# Varying an antibody Fv against a barnase inhibitor

The target, a barnase inhibitor from Pseudomonadota: MRQGESEAIISAAQTRERCIFDVALDGLTDKGQILDALAQRFDMPRWFGHNWDALYDCLTDLSWLPGKGYVLVLTKVAPDTRAASILTDLLTDCCEYWQDRGVPFHVFAQTTRSADAA

The starting antibody Fv: VH: QVQLQQSGPRLVRPSQTLSLTCAISGDSISNSNSAWSWIRQSPSRGLEWLGRTYYRRRFFNDYAVSVKSRITVNPDTSRNQFTLQLNSVTPEDTALYYCARDERSESYGPWSAFAYWGQGTLVTVSS VL: QSALTQPASVSGSPGQSITISCTGTSSDVGRDFRVNWYQQHPDKAPKVLLYEDSKRASGVSSRFSGSKSGNTASLTISGLQAEDQADYHCSSFYRFRYVVFGGGTKLTVL

The predicted pose of the binder on its target:
């Protein structure tokens, strides 16, 4: 996702009263550090288990962050790693979960390869 | 003690809706630490998880891909029970149907195992 | 769905140890591959033996133990007894929210 597209998406989400979560992953490949970054940004509950399953559980709950929809913008994602693959599957499942419930949940991701090219 | 008691017709004609009920005692269907599943078993397919309902400030469902277009699992808080509805059945839906309680994992957050099962209901789909 | 692969049958003599495998693929599980094991006697509902790979359910003998390496989980029954003759099912999760079962393993005590 390019810089201008991110700004337009954020502006549109603010107009529709949707919660916006921008997270720069800084090329991290470590599961624990990635989970920490996401947990901090989403203000995860104290019972967050710091594993992929727990992240899915929290992202399909979000009751502590009520809103009419959610937009997650990830930047500097390290491409071609096991963590990126798992996170992609997880976020795809979260989008499907919320879509089934009629709640907007959009994920936009920019890898370090794409970001560096800009 | 948690007990799951099943009821419903044992014979269903093809193209009709299979409907089963699971009554819960010793726990609440609104207990956010539990989920409530339907599982079936046949000689050709073994155990097959069909779907669940669970409460997280409101009720949600997850359905197996194989039956997603035909299944509904409905909670009923006033009767403390949940139902399975499976539409447009064929003889391939003949199976022993179980309800079961999913346990929440303290370590992983979502679900862990089925510690409590109903007694089972053999449903035959034939003309 | 993506299947968990179990041997169709295993057998052993009283007093021996046997192992039942359950193999998935990386696409069938989240990063946190977790396996449950159920015992099922004829005409009975399944009974959970192990959950989260190796934790024993209440009342389950320490003769039942579990382990996991990569995408393969194992149930080991030591000191095999006649009453262990049953079907054994593994289950896990597909992409975080779907439950999948293995095909089951029939254990015969000789």
């Amino acid at each position: 996702m390019r810089q201008g597209e991110s700004e337009a998406i954020i502006s549109a989400a603010q107009t529709r009263e949707r919660c916006i979560f921008d997270v720069a992953l800084d090329g991290l490949t470590d599961k624990g550090q990635i989970l920490d970054a996401l947990a901090q940004r989403f203000d995860m509950p104290r019972w967050f288990g710091h594993n992929w399953d727990a992240l899915y559980d929290c992202l399909t709950d979000l009751s502590w962050l009520p809103g009419k929809g959610y937009v997650l913008v990830l930047t500097k994602v390290a491409p071609d790693t096991r963590a990126a693959s798992i996170l992609t599957d997880l976020l795809t499942d979260c989008c499907e979960y919320w879509q089934d419930r009629g709640v907007p949940f959009h994920v936009f991701a920019q890898t370090t390869r794409s970001a560096d090219a800009a | 003690q948690v007990q799951l008691q099943q009821s419903g017709p044992r014979l269903v004609r093809p193209s009709q809706t299979l409907s089963l009920t699971c009554a819960i005692s010793g726990d609440s269907i609104s207990n956010s630490n539990s989920a409530w599943s339907w599982i079936r078993q046949s000689p050709s397919r073994g155990l097959e998880w069909l779907g669940r309902t669970y409460y997280r400030r409101r009720f949600f469902n997850d359905y197996a891909v194989s039956v997603k277009s035909r299944i509904t699992v409905n909670p009923d808080t006033s009767r403390n029970q949940f139902t399975l509805q499976l539409n447009s059945v064929t003889p391939e839906d003949t199976a022993l149907y179980y309800c079961a309680r999913d346990e929440r994992s303290e370590s992983y957050g979502p679900w862990s195992a089925f510690a409590y099962w109903g007694q089972g209901t053999l449903v035959t789909v034939s003309s | 769905q993506s299947a968990l692969t179990q041997p169709a049958s295993v057998s052993g003599s009283p007093g021996q140890s046997i192992t039942i495998s359950c193999t998935g693929t990386s696409s069938d599980v989240g990063r946190d591959f977790r396996v449950n094991w159920y015992q099922q006697h004829p005409d009975k509902a399944p009974k959970v033996l192990l959950y989260e790979d190796s934790k024993r359910a209440s009342g389950v003998s320490s003769r039942f133990s579990g382990s996991k390496s990569g995408n393969t989980a194992s149930l080991t029954i030591s000191g095999l007894q006649a009453e262990d003759q049953a079907d054994y099912h593994c289950s896990s999760f597909y992409r975080f929210r779907y439950v999948v079962f293995g095909g089951g393993t029939k254990l015969t005590v000789l």

The site is mostly helical and strongly acidic. The target's Asp53, Asp57 and Asp61 lie along one stretch of helix, and Asp89, Asp93, Glu96 and Asp100 along another, followed by the positively charged Arg101. Among these charges, the target's Trp52, Tyr56, Ile86 and Leu90 offer a hydrophobic patch.

Each step mutates the working design, the best variant so far, and is compared with it. All structures and effects on binding described here come from computation, not from experiment. Residues are numbered sequentially along each chain.

## Heavy-chain R56S and light-chain R97K

What happens when one interface arginine becomes serine and another becomes lysine?

Prediction: The pair is predicted to be strongly deleterious. In the starting design, heavy-chain Arg56 forms a salt bridge with the target's Asp57, while light-chain Arg97 lies against the target's Tyr56 and pairs with its Glu96. The variant cannot be placed reliably on the target, and this step alone cannot assign the loss to either mutation.

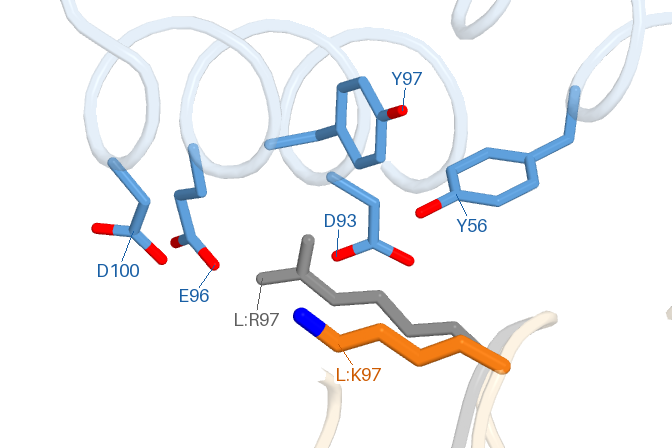
Light-chain R97K, with the old side chain in gray, the new one in orange, and target residues including Tyr56 and Glu96 in blue. In every panel, a dashed line is a polar contact in that particular model; some don't hold up in repeat predictions, and the text doesn't count them.

## Heavy-chain P110N

How does a polar asparagine fare in place of this CDR-H3 proline?

Prediction: The mutation is predicted to be neutral. The proline rests against the target's Asp53 and Asp57, whereas asparagine concentrates on Asp53 and hydrogen-bonds to it. Heavy-chain Arg56 also gains hydrogen bonding to the target's Thr60. Such bonds may only repay the cost of displacing water, and the proline stays.

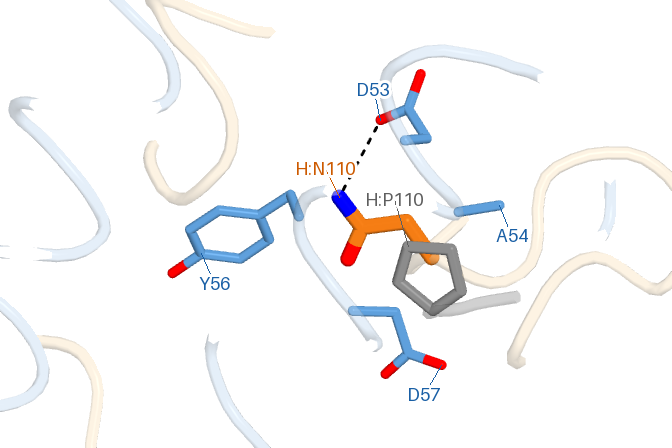
Heavy-chain P110N beside the target's Asp53, Ala54, Tyr56 and Asp57.

## Light-chain R97L

What does leucine do in place of this CDR-L3 arginine?

Prediction: The variant is predicted to bind far worse. No dependable pose emerges, and here a single mutation is responsible. Leucine could plausibly cover the target's Tyr56 but cannot form a salt bridge with its Glu96. Arginine's charge, and perhaps its reach and broad tip, seem to suit this acidic helix.

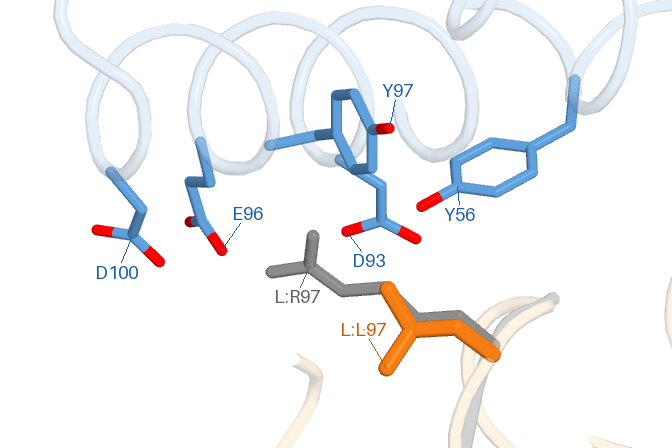
Light-chain R97L among the target's Tyr56, Asp93, Glu96, Tyr97 and Asp100.

## Heavy-chain R56G and N61P

How does CDR-H2 respond to a glycine and a proline together?

Prediction: Binding is predicted to be much weaker. Originally, heavy-chain Arg56 engages the target's Asp57 and Asp61, and the backbone of heavy-chain Asn61 hydrogen-bonds to the target's Arg101. The variant's placement is too uncertain to read contacts from. Glycine loosens a backbone and proline constrains it, so either could alter the loop's shape.

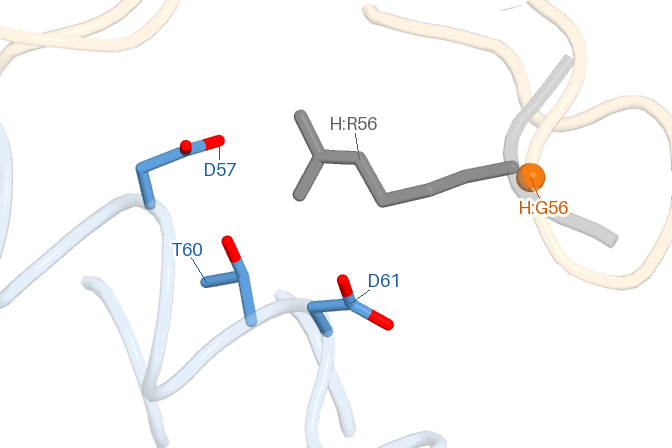
Heavy-chain R56G laid onto the earlier design's pose, near the target's Asp57, Thr60 and Asp61.

## Heavy-chain R58V and light-chain D32L

What if two charged residues become hydrophobic?

Prediction: The combined effect is predicted to be neutral. Neither arginine nor valine at heavy-chain position 58 holds a steady contact here. Light-chain Asp32 pairs with the target's Lys31 and leans on its Trp52, and leucine does neither. New contacts, including those between light-chain Arg97 and the target's Asp93, may compensate. Neither mutation is kept.

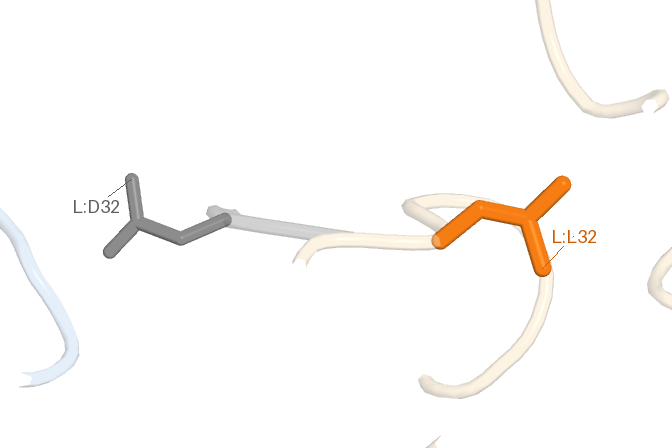
Light-chain D32L, with the old binder laid onto the new pose and no target residue close enough to draw.

## Heavy-chain F60W

Does a larger aromatic ring in CDR-H2 make a difference?

Prediction: The variant is predicted to bind about as well as the working design. Tryptophan lies against the target's Arg101 just as phenylalanine does, so the extra bulk finds no new partner. Heavy-chain Arg56 loses its hold on the target's Asp57 backbone and Asp61, with no evident net cost.

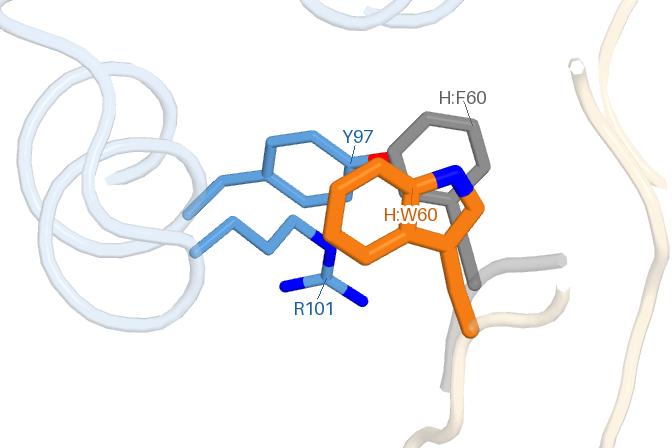
Heavy-chain F60W next to the target's Tyr97 and Arg101.

## Light-chain D32R and R97V

What follows from adding an arginine to CDR-L1 while removing one from CDR-L3?

Prediction: This combination is predicted to be highly deleterious. It removes the side chains that form salt bridges with the target's Lys31 and Glu96, and no credible pose remains. Given R97L, losing light-chain Arg97 may be explanation enough, though a positive charge near the target's Lys31 could contribute.

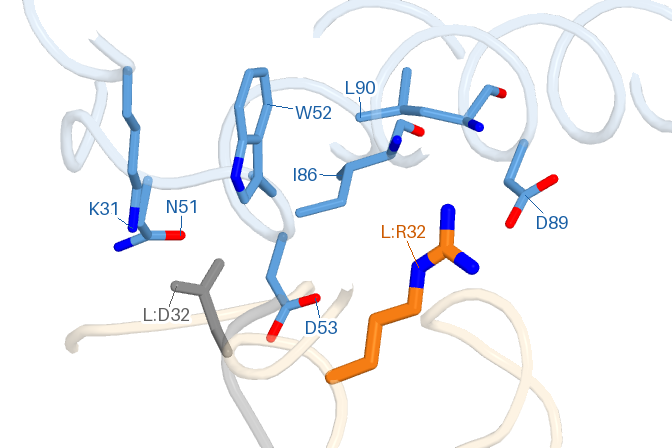
Light-chain D32R laid onto the earlier design's pose, with target residues including Lys31, Trp52 and Asp53.

## Heavy-chain N61E

What does a negative charge do at this CDR-H2 position?

Prediction: Predicted binding is essentially unchanged. Glutamate keeps the backbone hydrogen bond that asparagine makes to the target's Arg101 and adds no salt bridge. A contact made through the backbone can survive a change of side chain, which probably explains the tie.

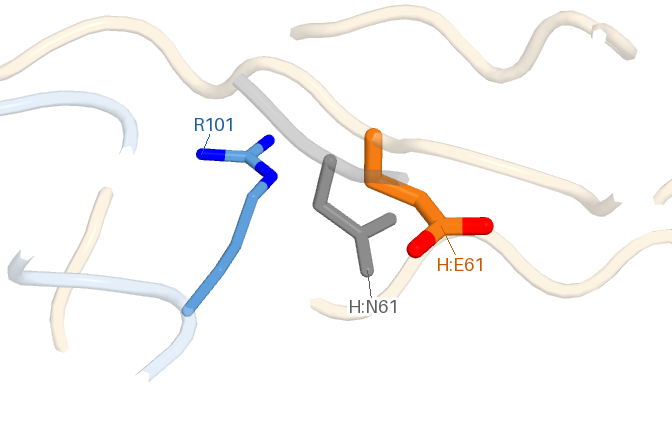
Heavy-chain N61E beside the target's Arg101.

## Heavy-chain R57Q

How does uncharged glutamine compare with arginine here?

Prediction: The exchange is predicted to be neutral. Arginine touches the target's Ser63, while glutamine has no lasting partner. Elsewhere, heavy-chain Arg56 sheds some contacts and light-chain Arg31 reaches the target's Ser85. In this pose heavy-chain Arg57 forms no salt bridge, so its charge may contribute little.

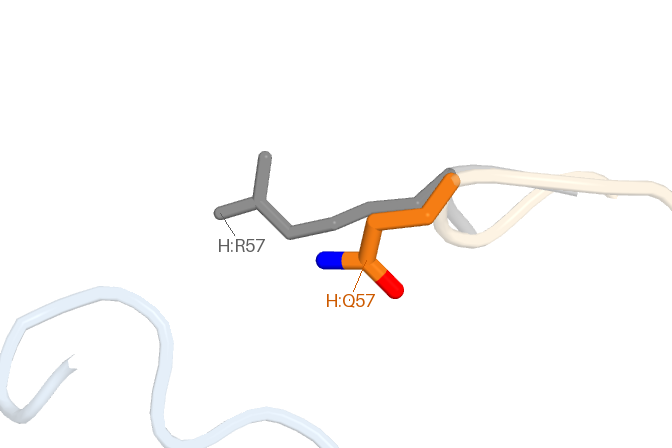
Heavy-chain R57Q, with the old binder superimposed on the new pose and no target residue near enough to show.

## Heavy-chain N61T and light-chain R31Q

What comes of placing threonine in CDR-H2 and glutamine in CDR-L1?

Prediction: Together they are predicted to leave binding about the same. Heavy-chain Thr61 only grazes the target's Arg101, without the earlier backbone hydrogen bond. Light-chain position 31 leaves the target's Ile86 for a faint contact with its Arg82. The pose shifts, and a new salt bridge from light-chain Asp32 to that arginine may help offset the losses.

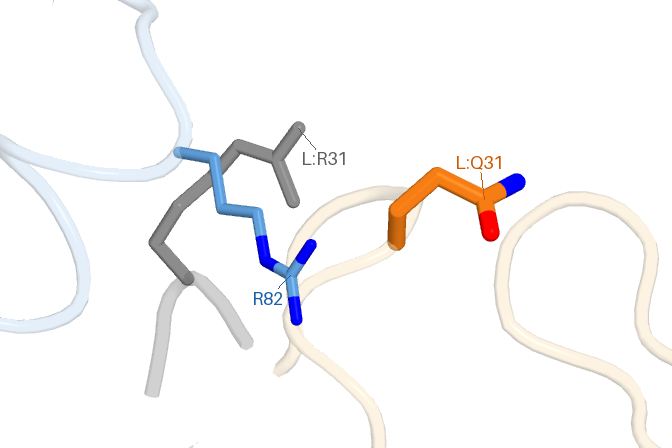
Light-chain R31Q near the target's Arg82, with the old binder laid onto the new pose.

## Heavy-chain Y54R and light-chain R95L

What if CDR-H2 gains an arginine while CDR-L3 trades one for leucine?

Prediction: The variant is predicted to bind far more weakly, leaving the starting sequence as the working design. There, heavy-chain Tyr54 hydrogen-bonds to the target's Tyr97, and light-chain Arg95 forms a salt bridge with the target's Asp93. With both replaced, the Fv has no trustworthy pose, and either loss could be the cause.

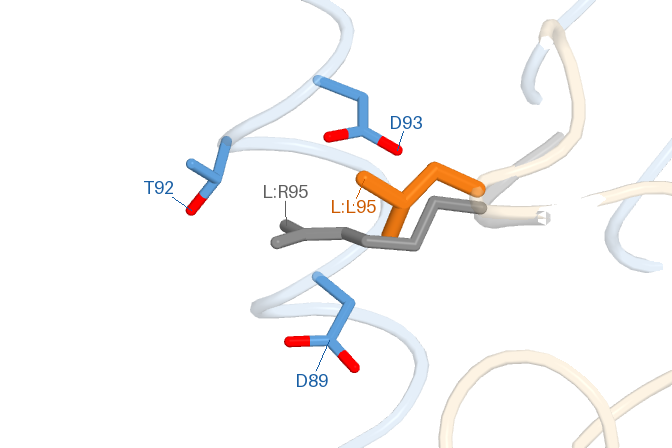
Light-chain R95L laid onto the earlier design's pose, beside the target's Asp89, Thr92 and Asp93.

## Heavy-chain R56A and F60S

What happens when two large CDR-H2 side chains become small?

Prediction: This variant is predicted to bind far more tightly, and it becomes the working design. Heavy-chain Ala56 gives up arginine's contacts with the target's Asp57 and Asp61. Heavy-chain Ser60 hydrogen-bonds to the target's Tyr97 and Arg101, where phenylalanine only rested on the latter. In CDR-H3, heavy-chain Tyr108 now settles against the target's Trp47 and Ala54.

Less bulk may let the heavy-chain loops fit the surface better, although neither mutation can be credited alone. Heavy-chain Arg56 appears dispensable in this setting, which casts more suspicion on R97K and N61P, the earlier partners of R56S and R56G.

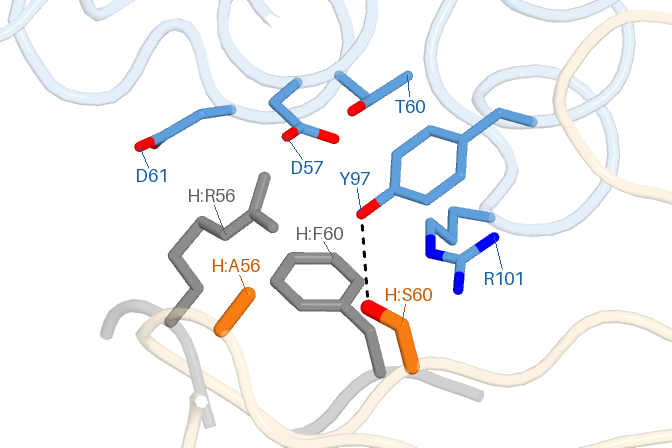
Heavy-chain F60S and R56A with the target's Asp57, Thr60, Asp61, Tyr97 and Arg101.

## Heavy-chain S107E

How does glutamate fare in place of this CDR-H3 serine?

Prediction: The mutation is predicted to be deleterious. Serine just brushes the target's Asn51, whereas glutamate forms a salt bridge with its Lys31. However, the pose shifts, and heavy-chain Tyr108 comes away from the target's Trp47 and Ala54. That lost packing, or the added negative charge near an acidic surface, may outweigh the new bridge.

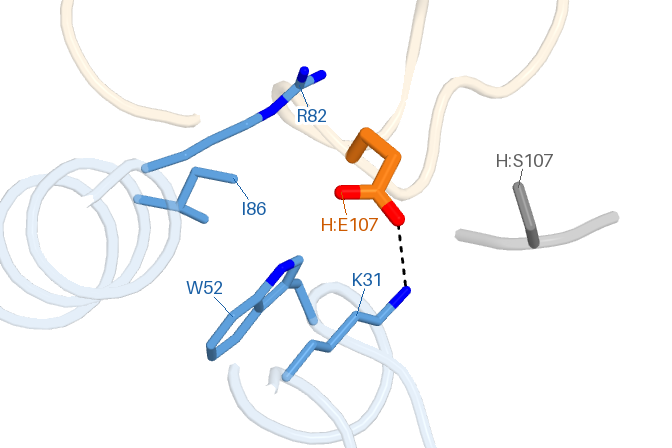
Heavy-chain S107E near the target's Lys31, Trp52, Arg82 and Ile86, with the old binder laid onto the new pose.

## Heavy-chain S60G

What if the new serine loses its side chain altogether?

Prediction: The change is predicted to be neutral, so serine stays. Glycine loses the hydrogen bonds to the target's Tyr97 and Arg101 and scarcely reaches the latter. Those bonds therefore seem unlikely to explain the earlier gain, which may owe more to small size here, to R56A, or to both.

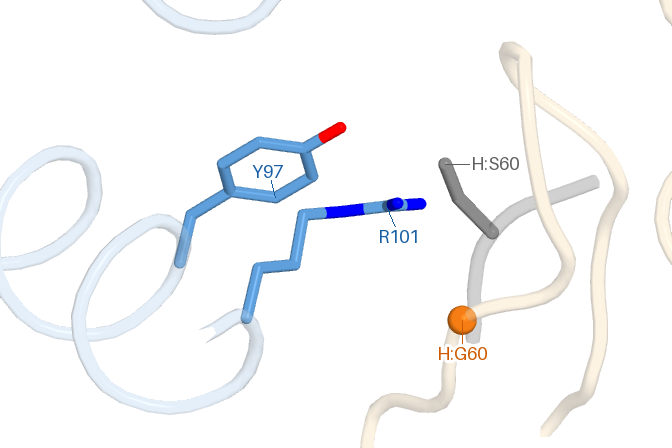
Heavy-chain S60G beside the target's Tyr97 and Arg101.

## Heavy-chain N61D and light-chain F96Y

What is the effect of two mutations that largely preserve side-chain shape?

Prediction: The pair is predicted to bind much worse, with no reliable pose. In the working design, heavy-chain Asn61 hardly meets the target's Arg101, while light-chain Phe96 nestles among the target's Trp52, Asp53, Tyr56, Asp89 and Leu90. Burying a hydroxyl there could be costly. Since N61E is tolerated in the starting design, F96Y is the likelier cause, though it is not tested alone.

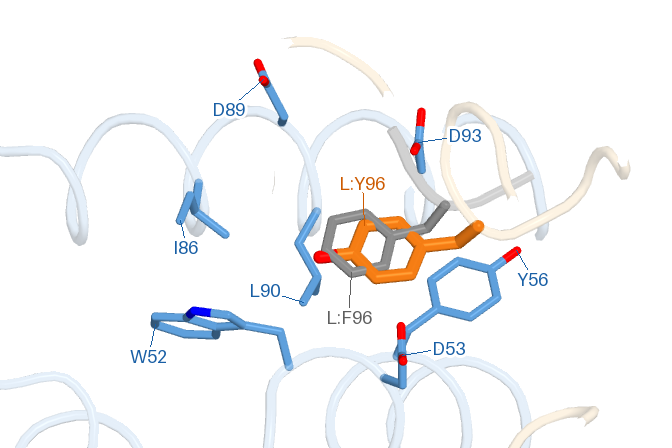
Light-chain F96Y among target residues including Trp52, Tyr56, Ile86 and Leu90.

## Heavy-chain F59L

Does replacing this CDR-H2 phenylalanine with leucine matter?

Prediction: The mutation is predicted to be beneficial and joins the working design. Phenylalanine has no steady target contact, while leucine's backbone hydrogen-bonds to the target's Arg101. Heavy-chain Arg57 also trades a salt bridge with the target's Asp61 for hydrogen bonds to its Thr60 and the backbone of its Asp57. The benefit is probably indirect, arising from how the loop sits.

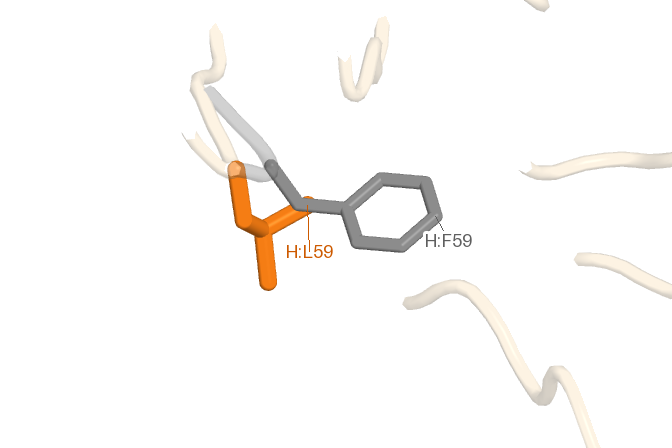
Heavy-chain F59L, with no target residue close enough to draw.

## Heavy-chain Y54M

How does flexible methionine compare with this tyrosine?

Prediction: The variant is predicted to bind worse, so tyrosine stays. By now the ring only skims the target's Tyr97, and methionine makes no steady contact. Neighbouring contacts rearrange, with heavy-chain Arg57 losing its hydrogen bonds to the target's Asp57 and Thr60. The tyrosine may support the loop more than its slight contact suggests.

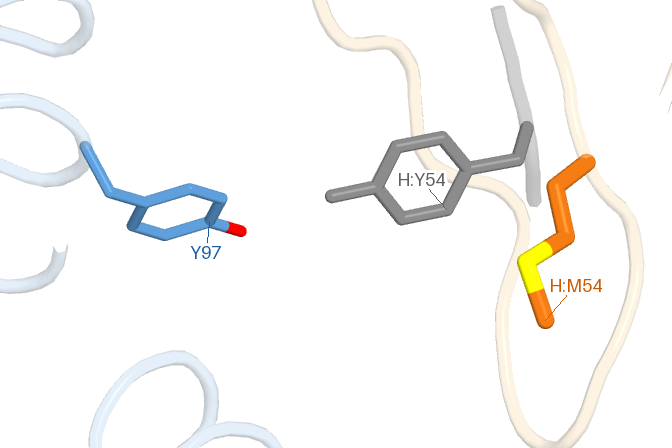
Heavy-chain Y54M near the target's Tyr97.

## The design with heavy-chain R56A, F59L and F60S

The top-ranked variant carries these three mutations and is predicted to bind far better than the start, with a confidently modelled interface.

Its sequence: VH: QVQLQQSGPRLVRPSQTLSLTCAISGDSISNSNSAWSWIRQSPSRGLEWLGRTYYARRLSNDYAVSVKSRITVNPDTSRNQFTLQLNSVTPEDTALYYCARDERSESYGPWSAFAYWGQGTLVTVSS VL: QSALTQPASVSGSPGQSITISCTGTSSDVGRDFRVNWYQQHPDKAPKVLLYEDSKRASGVSSRFSGSKSGNTASLTISGLQAEDQADYHCSSFYRFRYVVFGGGTKLTVL

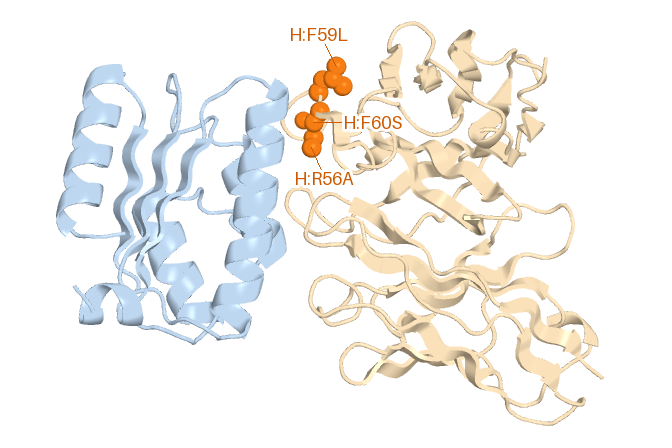
The whole final complex, with the target in pale blue, the binder in pale orange, and the side chains changed by heavy-chain R56A, F59L and F60S as orange spheres.

## What this target wants from a binder

The predictions favor positive charges arranged around a hydrophobic anchor. Light-chain Phe96 covers the target's Trp52, Tyr56, Ile86 and Leu90. Beside it, light-chain Arg95 pairs with the target's Asp93 and Glu96, and light-chain Arg97, the arginine with the clearest evidence behind it, now pairs with the target's Asp100. Light-chain Arg31 and Arg34 and heavy-chain Arg57, Arg58, Lys68 and Arg104 add salt bridges, although several of these tolerate replacement in the starting design.

In CDR-H2, the favored combination is tyrosine at heavy-chain position 54, small residues at 56 and 60, and leucine at 59. In that setting, heavy-chain Tyr108 lies against the target's Trp47 and hydrogen-bonds to its Asp61.

The predictions argue against replacing light-chain Arg97 or heavy-chain Tyr54, and against glutamate at heavy-chain position 107. Light-chain F96Y and R95L and heavy-chain N61P also look risky, though each appears only in a pair. An extra hydrogen bond or salt bridge does not reliably improve predicted binding, so judge each mutation by what happens across the whole interface.